The target is a bacterial SMI1/KNR4 family protein, possibly a single domain of it.

Target sequence: MKPTNIESLKEILLRLKIRPDFYSLHGGLPNEAYCVDSSGDSWYVYYSERGQKTGLTKFESESKACTYFLNLITSDSIVMSNLE

Starting nanobody (VHH): QVQLQESGGGLVQAGGSLRLSCAASGTTDTPDVMGWYRQAPGKERELVAGIFSDGVAFYADSVKSRFTISRDNAKNTVYLQMNSLKPEDTAVYYCAAILKSGPRRLYWGQGTQVTVSS

Predicted structure:
């Protein structure tokens, strides 16, 4: 299964036991978390810290945003060393 | 103590293929997740592909359709079939695993070099 949408991405994150406080699948400005969000026809991926969006990247498809997000969060050594 | 041993790396011309293998030993636990990361010179380590024990796989966008991950649970071994290789795929490829029991984290192999010449 590839994370072609938010629901499949969430399933993979849950199966990997990634702590929910490391991410948001509904955007926002959570403390120290990876985020994916949608606005209009576009999708955005960023890291949220200190009320700011770092590394903001825009995608024209949900599938590309979700695939990018999964690669980004699973490549973070702090996240992957602190699984539930 | 779990140990991950990669094999199958080497030098290959662009457009060619390689098959990587990684065997987990030192545990009777069937790893919950096995997978591959890679690290190119001057870059951070990145996910390539992962596979759960039930065969559900996930891939980085950069390798989709060209790479196929599979596993043999009886042998605690994961495979990465790499086709249509590009110079951009040149990296040290690391096997990784998450065990079902014990500390929930990635365990790492020592890596195998894949070099794709143009």
């Amino acid at each position: 299964m590839k994370p072609t949408n938010i629901e499949s991405l969430k399933e993979i994150l849950l199966r990997l036991k990634i702590r929910p406080d490391f991410y948001s699948l509904h955007g926002g400005l959570p403390n120290e978390a990876y985020c994916v969000d949608s606005s209009g026809d576009s999708w955005y991926v960023y890291y949220s810290e200190r009320g700011q969006k770092t590394g903001l990247t825009k995608f024209e498809s949900e599938s590309k945003a979700c695939t990018y997000f999964l690669n980004l969060i699973t490549s973070d050594s702090i996240v992957m060393s602190n699984l539930e | 103590q779990v140990q991950l041993q990669e094999s199958g790396g080497g030098l290959v011309q662009a457009g060619g293929s390689l098959r990587l293998s990684c065997a987990a030993s030192g545990t009777t636990d069937t790893p919950d997740v096995m997978g591959w990361y890679r690290q190119a010179p001057g870059k951070e380590r990145e996910l390539v592909a992962g596979i759960f024990s039930d065969g559900v796989a996930f891939y980085a966008d950069s390798v989709k359709s060209r790479f196929t991950i599979s596993r043999d649970n009886a042998k605690n071994t994961v495979y990465l079939q790499m086709n249509s290789l590009k110079p951009e795929d040149t990296a040290v490829y690391y096997c990784a695993a998450i065990l079902k029991s014990g500390p929930r984290r990635l365990y790492w192999g020592q890596g195998t070099q894949v070099t794709v010449s143009s």

The target site combines helical residues, including I12, R15, L16, L70, T74 and M80, with loop residues at both termini, notably M1, L83 and E84. Numbering runs sequentially along each chain, without an antibody scheme. All structures and binding effects here, however plausible, are computed rather than measured.

Each design mutates the parent, the best binder so far. Binder position 33 lies in CDR1, positions 52–58 in CDR2, and 98–106 in CDR3.

## Design 1: F52H

Binder F52 rests against target R15 and L16. The F52H variant's predicted grip is far looser than before. It cannot be placed reliably on the target, perhaps because the smaller, more polar histidine covers this hydrophobic patch poorly.

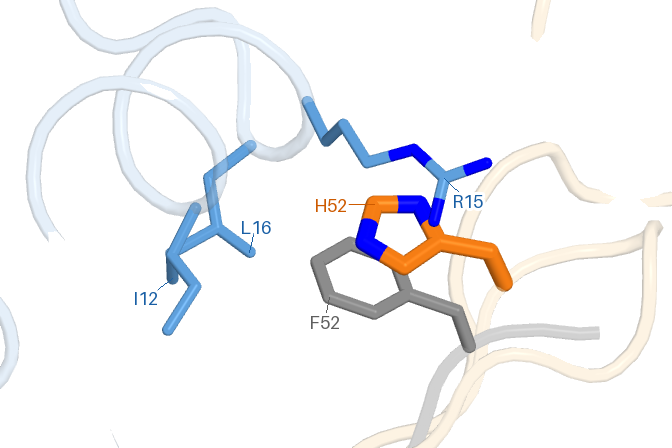
F52H beside target I12, R15 and L16, with the old side chain gray, the new one orange and target residues blue. These views use one predicted model apiece and draw its polar contacts as dashes; the text goes by what most predictions agree on, which may be fewer bonds.

## Design 2: F52V+R104T

Binder F52 touches target R15 and L16, while R104 meets target K17, L83 and E84. In this variant, the modelled association is much weaker than in the parent. No dependable pose emerges. Both side chains shrink, so lost packing at either could be responsible.

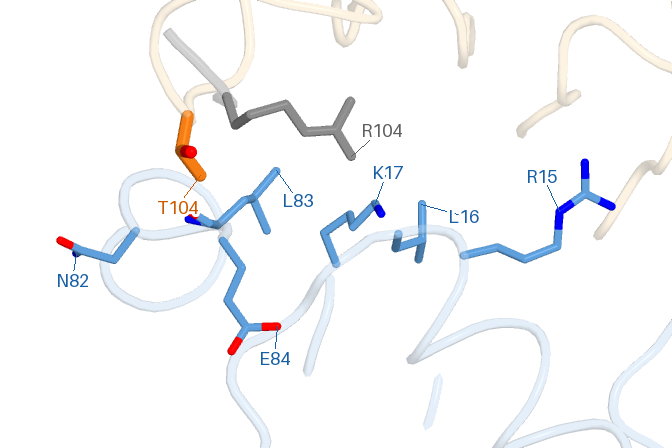
R104T overlaid on the parent's pose, near target K17, L83 and E84.

## Design 3: R105P

Binder R105 lies against target S81. The R105P mutation compromises predicted affinity. Proline touches target L83 instead, while binder R104 loses its packing with K17 and L83, and framework L47 with N71. Proline's constrained backbone probably distorts this stretch of CDR3.

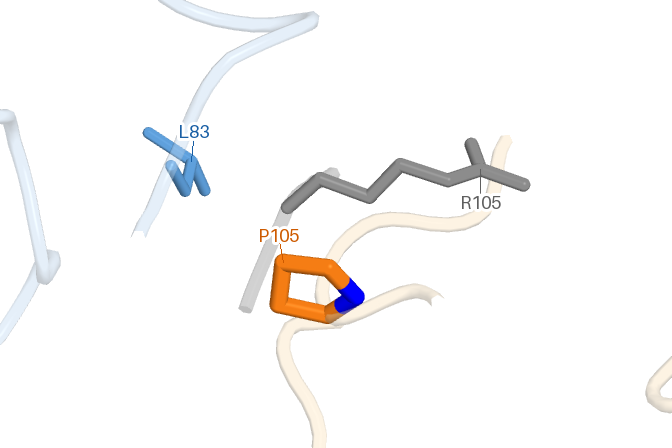
R105P near target L83, with the parent overlaid on the new pose.

## Design 4: V33F

Binder V33 contacts target L16. The computed effect of V33F on binding is an improvement, and it becomes the parent. F33 still meets L16, plausibly covering it more fully. Binder F58 shifts from L16 to target I12, while L47 loses a backbone hydrogen bond to target S75 and R104 leaves target K17.

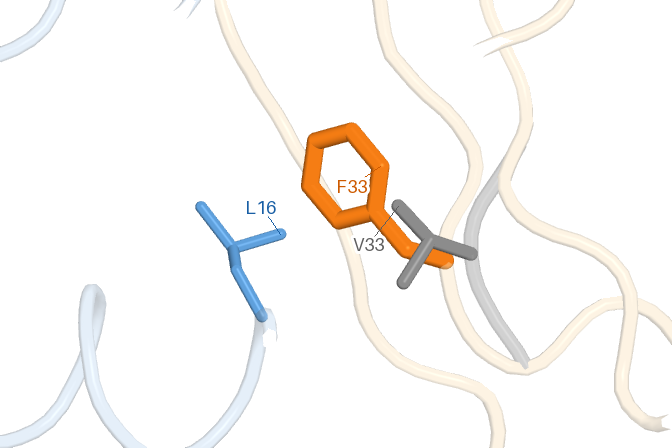
V33F beside target L16.

## Design 5: V56D+F58Y

Binder V56 only grazes target R15, and F58 contacts target P3, I12 and L70. Once V56D+F58Y is in the sequence, expected affinity is higher, and both are kept. D56 forms a salt bridge with R15, touches target M1 and hydrogen-bonds to its backbone. Y58 retains P3 and L70, and binder F52 also reaches M1. The new polar contacts are a plausible cause, though the two mutations are not separated.

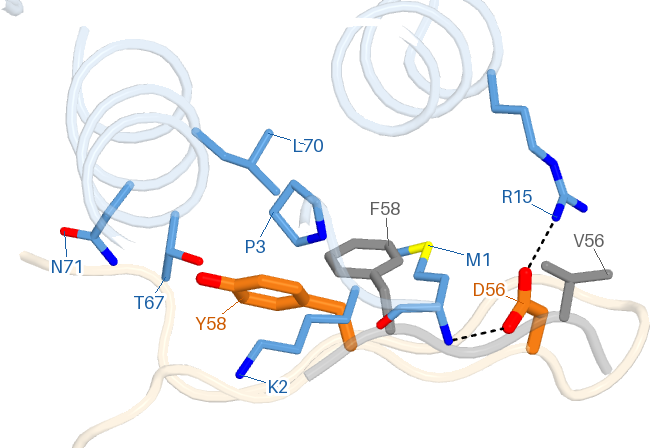
V56D+F58Y among target M1, P3, R15 and L70.

## Design 6: A57L+S101R

Binder A57 shares a backbone hydrogen bond with target M1, while S101 has no lasting contact. Set against the parent, the variant is predicted to bind tighter, and both mutations carry forward. L57 keeps the backbone bond, and R101 finds no steady partner. The contacts do not explain the gain: binder L47 and D56 even lose hydrogen bonds, and Y58 leaves target P3.

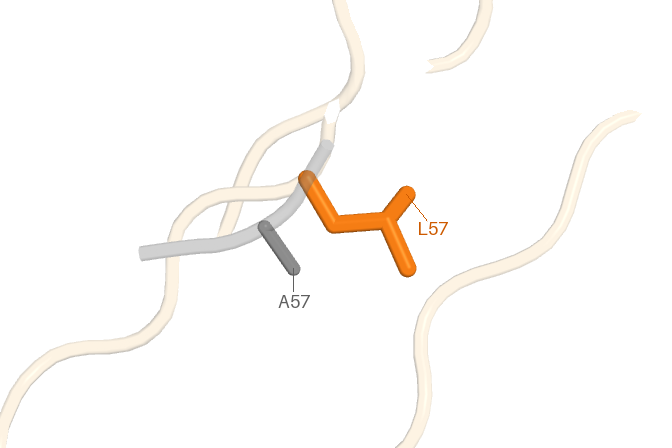
A57L, with no target residue close enough to draw.

## Design 7: R104K+R105F

Binder R104 contacts and hydrogen-bonds to target L83 and E84, and R105 touches target S81. The variant's modelled grip is looser than before. F105 still meets S81, and K104 keeps everything except the hydrogen bond to the E84 backbone. That bond may need arginine's longer reach, although F105 could also contribute to the loss.

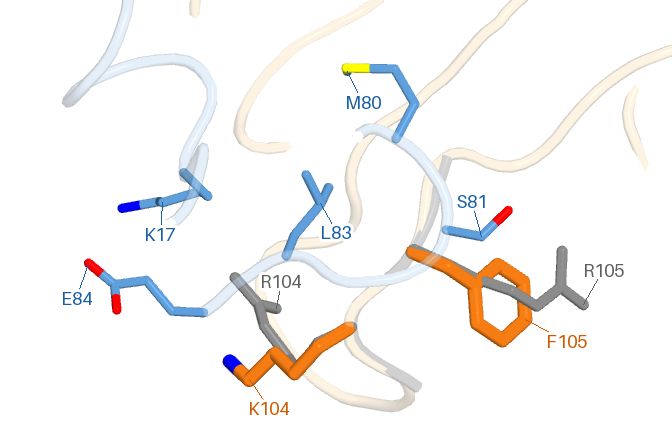
R104K+R105F near target S81, L83 and E84.

## Design 8: F33W

Binder F33 covers target L16. In the F33W variant, predicted binding is far weaker than in the parent. Its placement is uncertain. Since phenylalanine improves on valine, this position seems to reward bulk up to a limit that tryptophan exceeds.

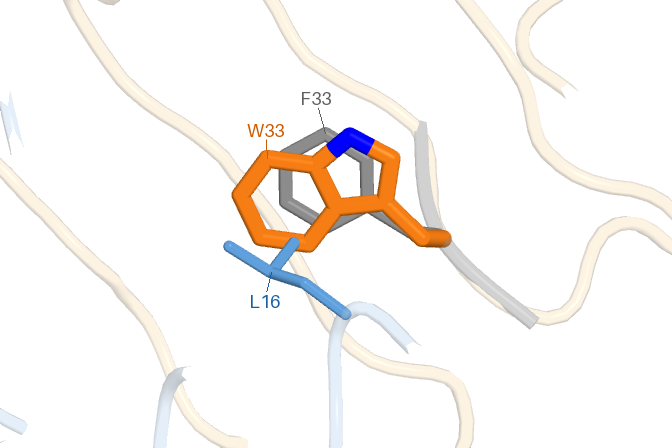
F33W overlaid on the parent's pose, beside target L16.

## Design 9: Y58K+L106F

Binder Y58 touches target L70, while L106 lies against target M80 and pairs with its backbone. Together, these mutations severely compromise computed affinity. No reliable complex emerges. A charge beside hydrophobic L70, crowding at M80, or both could be the cause.

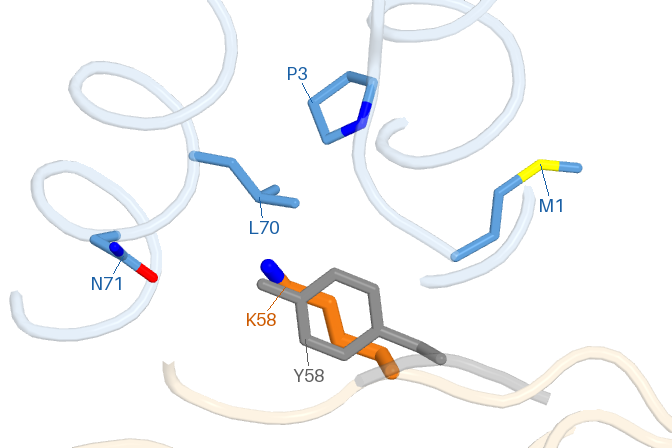
Y58K near target M1, P3, L70 and N71.

## Design 10: F52L+L57N

Binder F52 spans target M1, R15 and L16, and L57 holds the backbone bond to M1. The predicted effect on binding is a large reduction. L52 merely brushes L16, and N57 loses steady contact. In the framework, Y37 loses its packing with target T74, and R45 its hydrogen bond to target S75. Either mutation may loosen CDR2 enough to unsettle the wider interface.

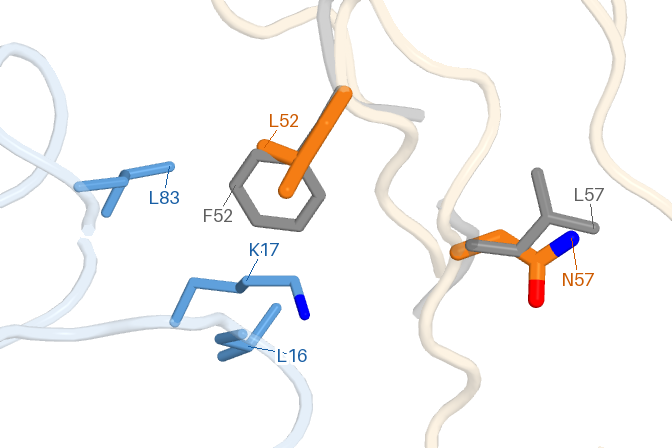
F52L+L57N with target L16, K17 and L83, the parent overlaid on the new pose.

## Design 11: F52L+R105L

Binder F52 meets target M1, R15 and L16, and R105 meets target S81. With both leucines in place, expected affinity is much lower. The binding geometry is unresolved. Neither mutation is isolated, but the other losses involving position 52 suggest that its phenyl ring matters.

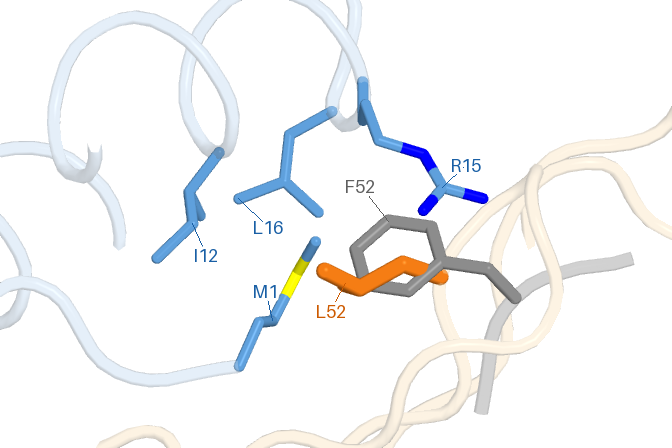
F52L overlaid on the parent's pose, near target M1, R15 and L16.

## Design 12: D56S+R105K

Binder D56 touches target M1 and pairs with target R15, while R105 contacts target S81. Variant and parent are predicted to bind about the same, so the parent stays. S56 keeps M1 but loses the salt bridge, and K105 keeps S81. The bridge appears dispensable, unless lysine compensates.

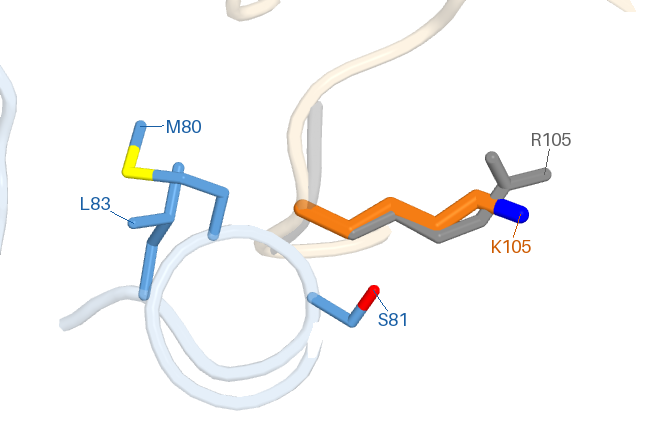
R105K near target M80, S81 and L83.

## Design 13: Y58W+R105F

Binder Y58 and R105 contact target L70 and S81, respectively. The variant's computed grip is far looser than before. No trustworthy pose is found. Design 7 keeps its pose with R105F, so an oversized W58 is the likelier cause, though it is not tested alone.

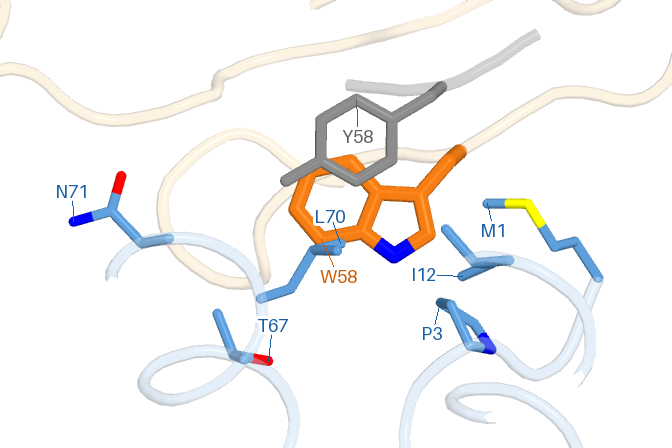
Y58W near target P3, I12 and L70.

## Design 14: Y58N

Binder Y58 leans on target L70. In the Y58N variant, the modelled association is much weaker than in the parent. N58 only skims target M1, K2, P3, I12 and L70. Framework E46 gains a hydrogen bond to target N71, while Y37 loses its packing with target T74. A short polar side chain probably leaves the hydrophobic patch underfilled.

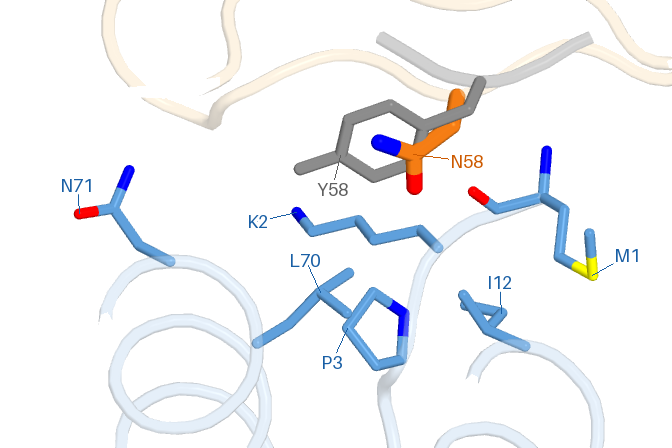
Y58N among target M1, K2, P3, I12 and L70.

## Design 15: D54W

Binder D54 forms a salt bridge with target R15. The D54W mutation sharply compromises predicted affinity. The nanobody adopts a different pose, with W54 against target N71. Lost charge pairing, added bulk or both may disfavor the original arrangement.

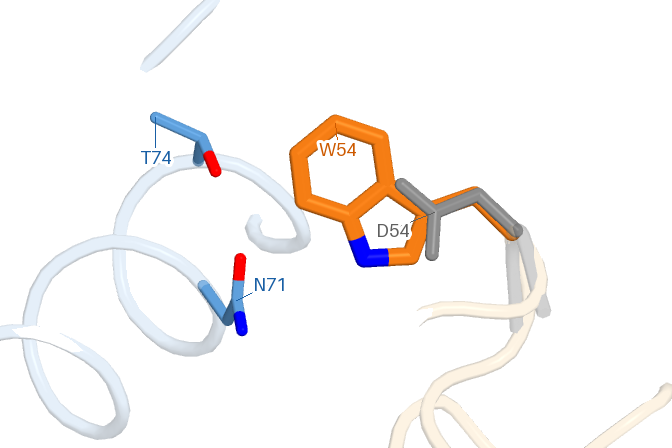
D54W near target N71 and T74, with the parent overlaid on the new pose.

## Design 16: Y58L

Binder Y58 sits against target L70. The computed effect of Y58L is an improvement, and it becomes the parent. L58 contacts both L70 and target I12, and framework E46 gains a hydrogen bond to target N71. That bond also appears with Y58N, so leucine's nonpolar fit is the likelier explanation.

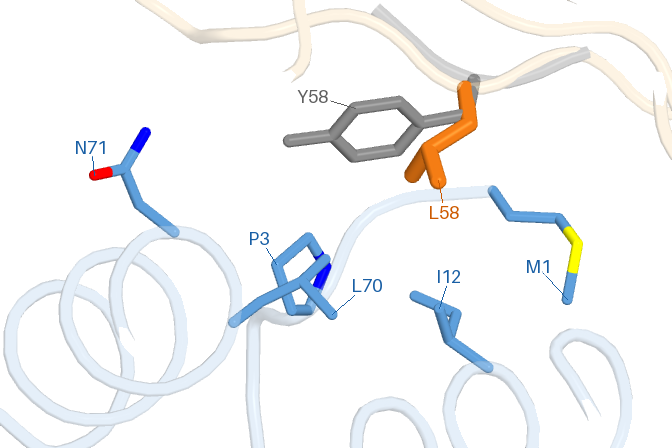
Y58L near target I12, L70 and N71.

## Design 17: D56S

Binder D56 contacts target M1 and forms a salt bridge with target R15. Once D56S is in the sequence, expected affinity is essentially unchanged, and the parent keeps D56. Serine retains only the M1 contact. This bridge seems to add little, perhaps because binder D54 already pairs with R15.

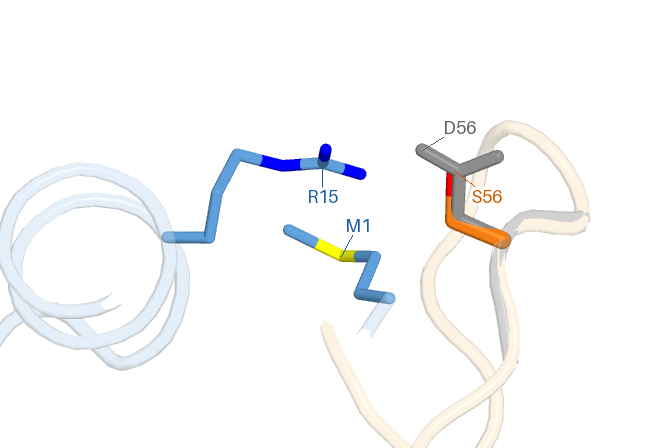
D56S beside target M1 and R15.

## The resulting nanobody

The overall best is design 16, which carries V33F+V56D+A57L+F58L+S101R relative to the start. It is predicted to bind far better than the starting nanobody, with a confidently modelled interface.

Final sequence: QVQLQESGGGLVQAGGSLRLSCAASGTTDTPDFMGWYRQAPGKERELVAGIFSDGDLLYADSVKSRFTISRDNAKNTVYLQMNSLKPEDTAVYYCAAILKRGPRRLYWGQGTQVTVSS

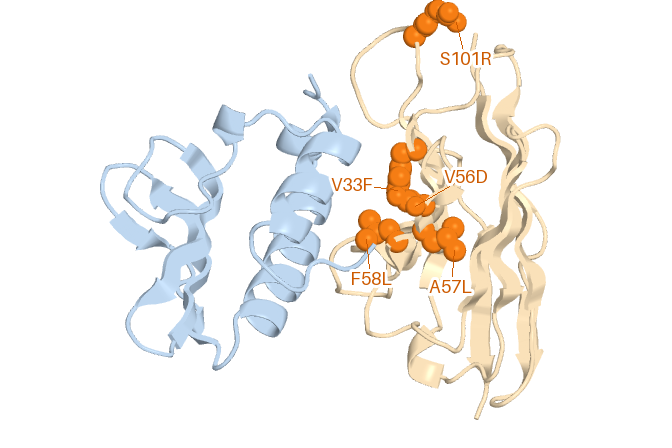
The final complex, with the target pale blue, the binder pale orange and side chains that differ from the start as orange spheres.

## What this target wants

The predictions favor hydrophobic side chains of well-matched size: binder F33 on target L16, F52 across target M1, R15 and L16, and L58 against target I12 and L70. Beside them, they favor keeping binder D54 paired with R15, although tryptophan is the only alternative tried. Position 56 accepts aspartate or serine.

Backbone hydrogen bonds link binder L57, R104 and L106 to target M1, L83 and M80, respectively, and arginine at 104 also reaches the backbone of target E84. Framework Y37, R45, E46 and L47 engage the target helix bearing N71, T74 and S75, but are never mutated. Binder L57 and R101 are favored as a pair, for unclear reasons.

The predictions argue against replacing F52, placing tryptophan at 33 or 54, asparagine at 58, or proline at 105. Lysine and tryptophan at 58 also look unfavorable, though each is seen only alongside another mutation.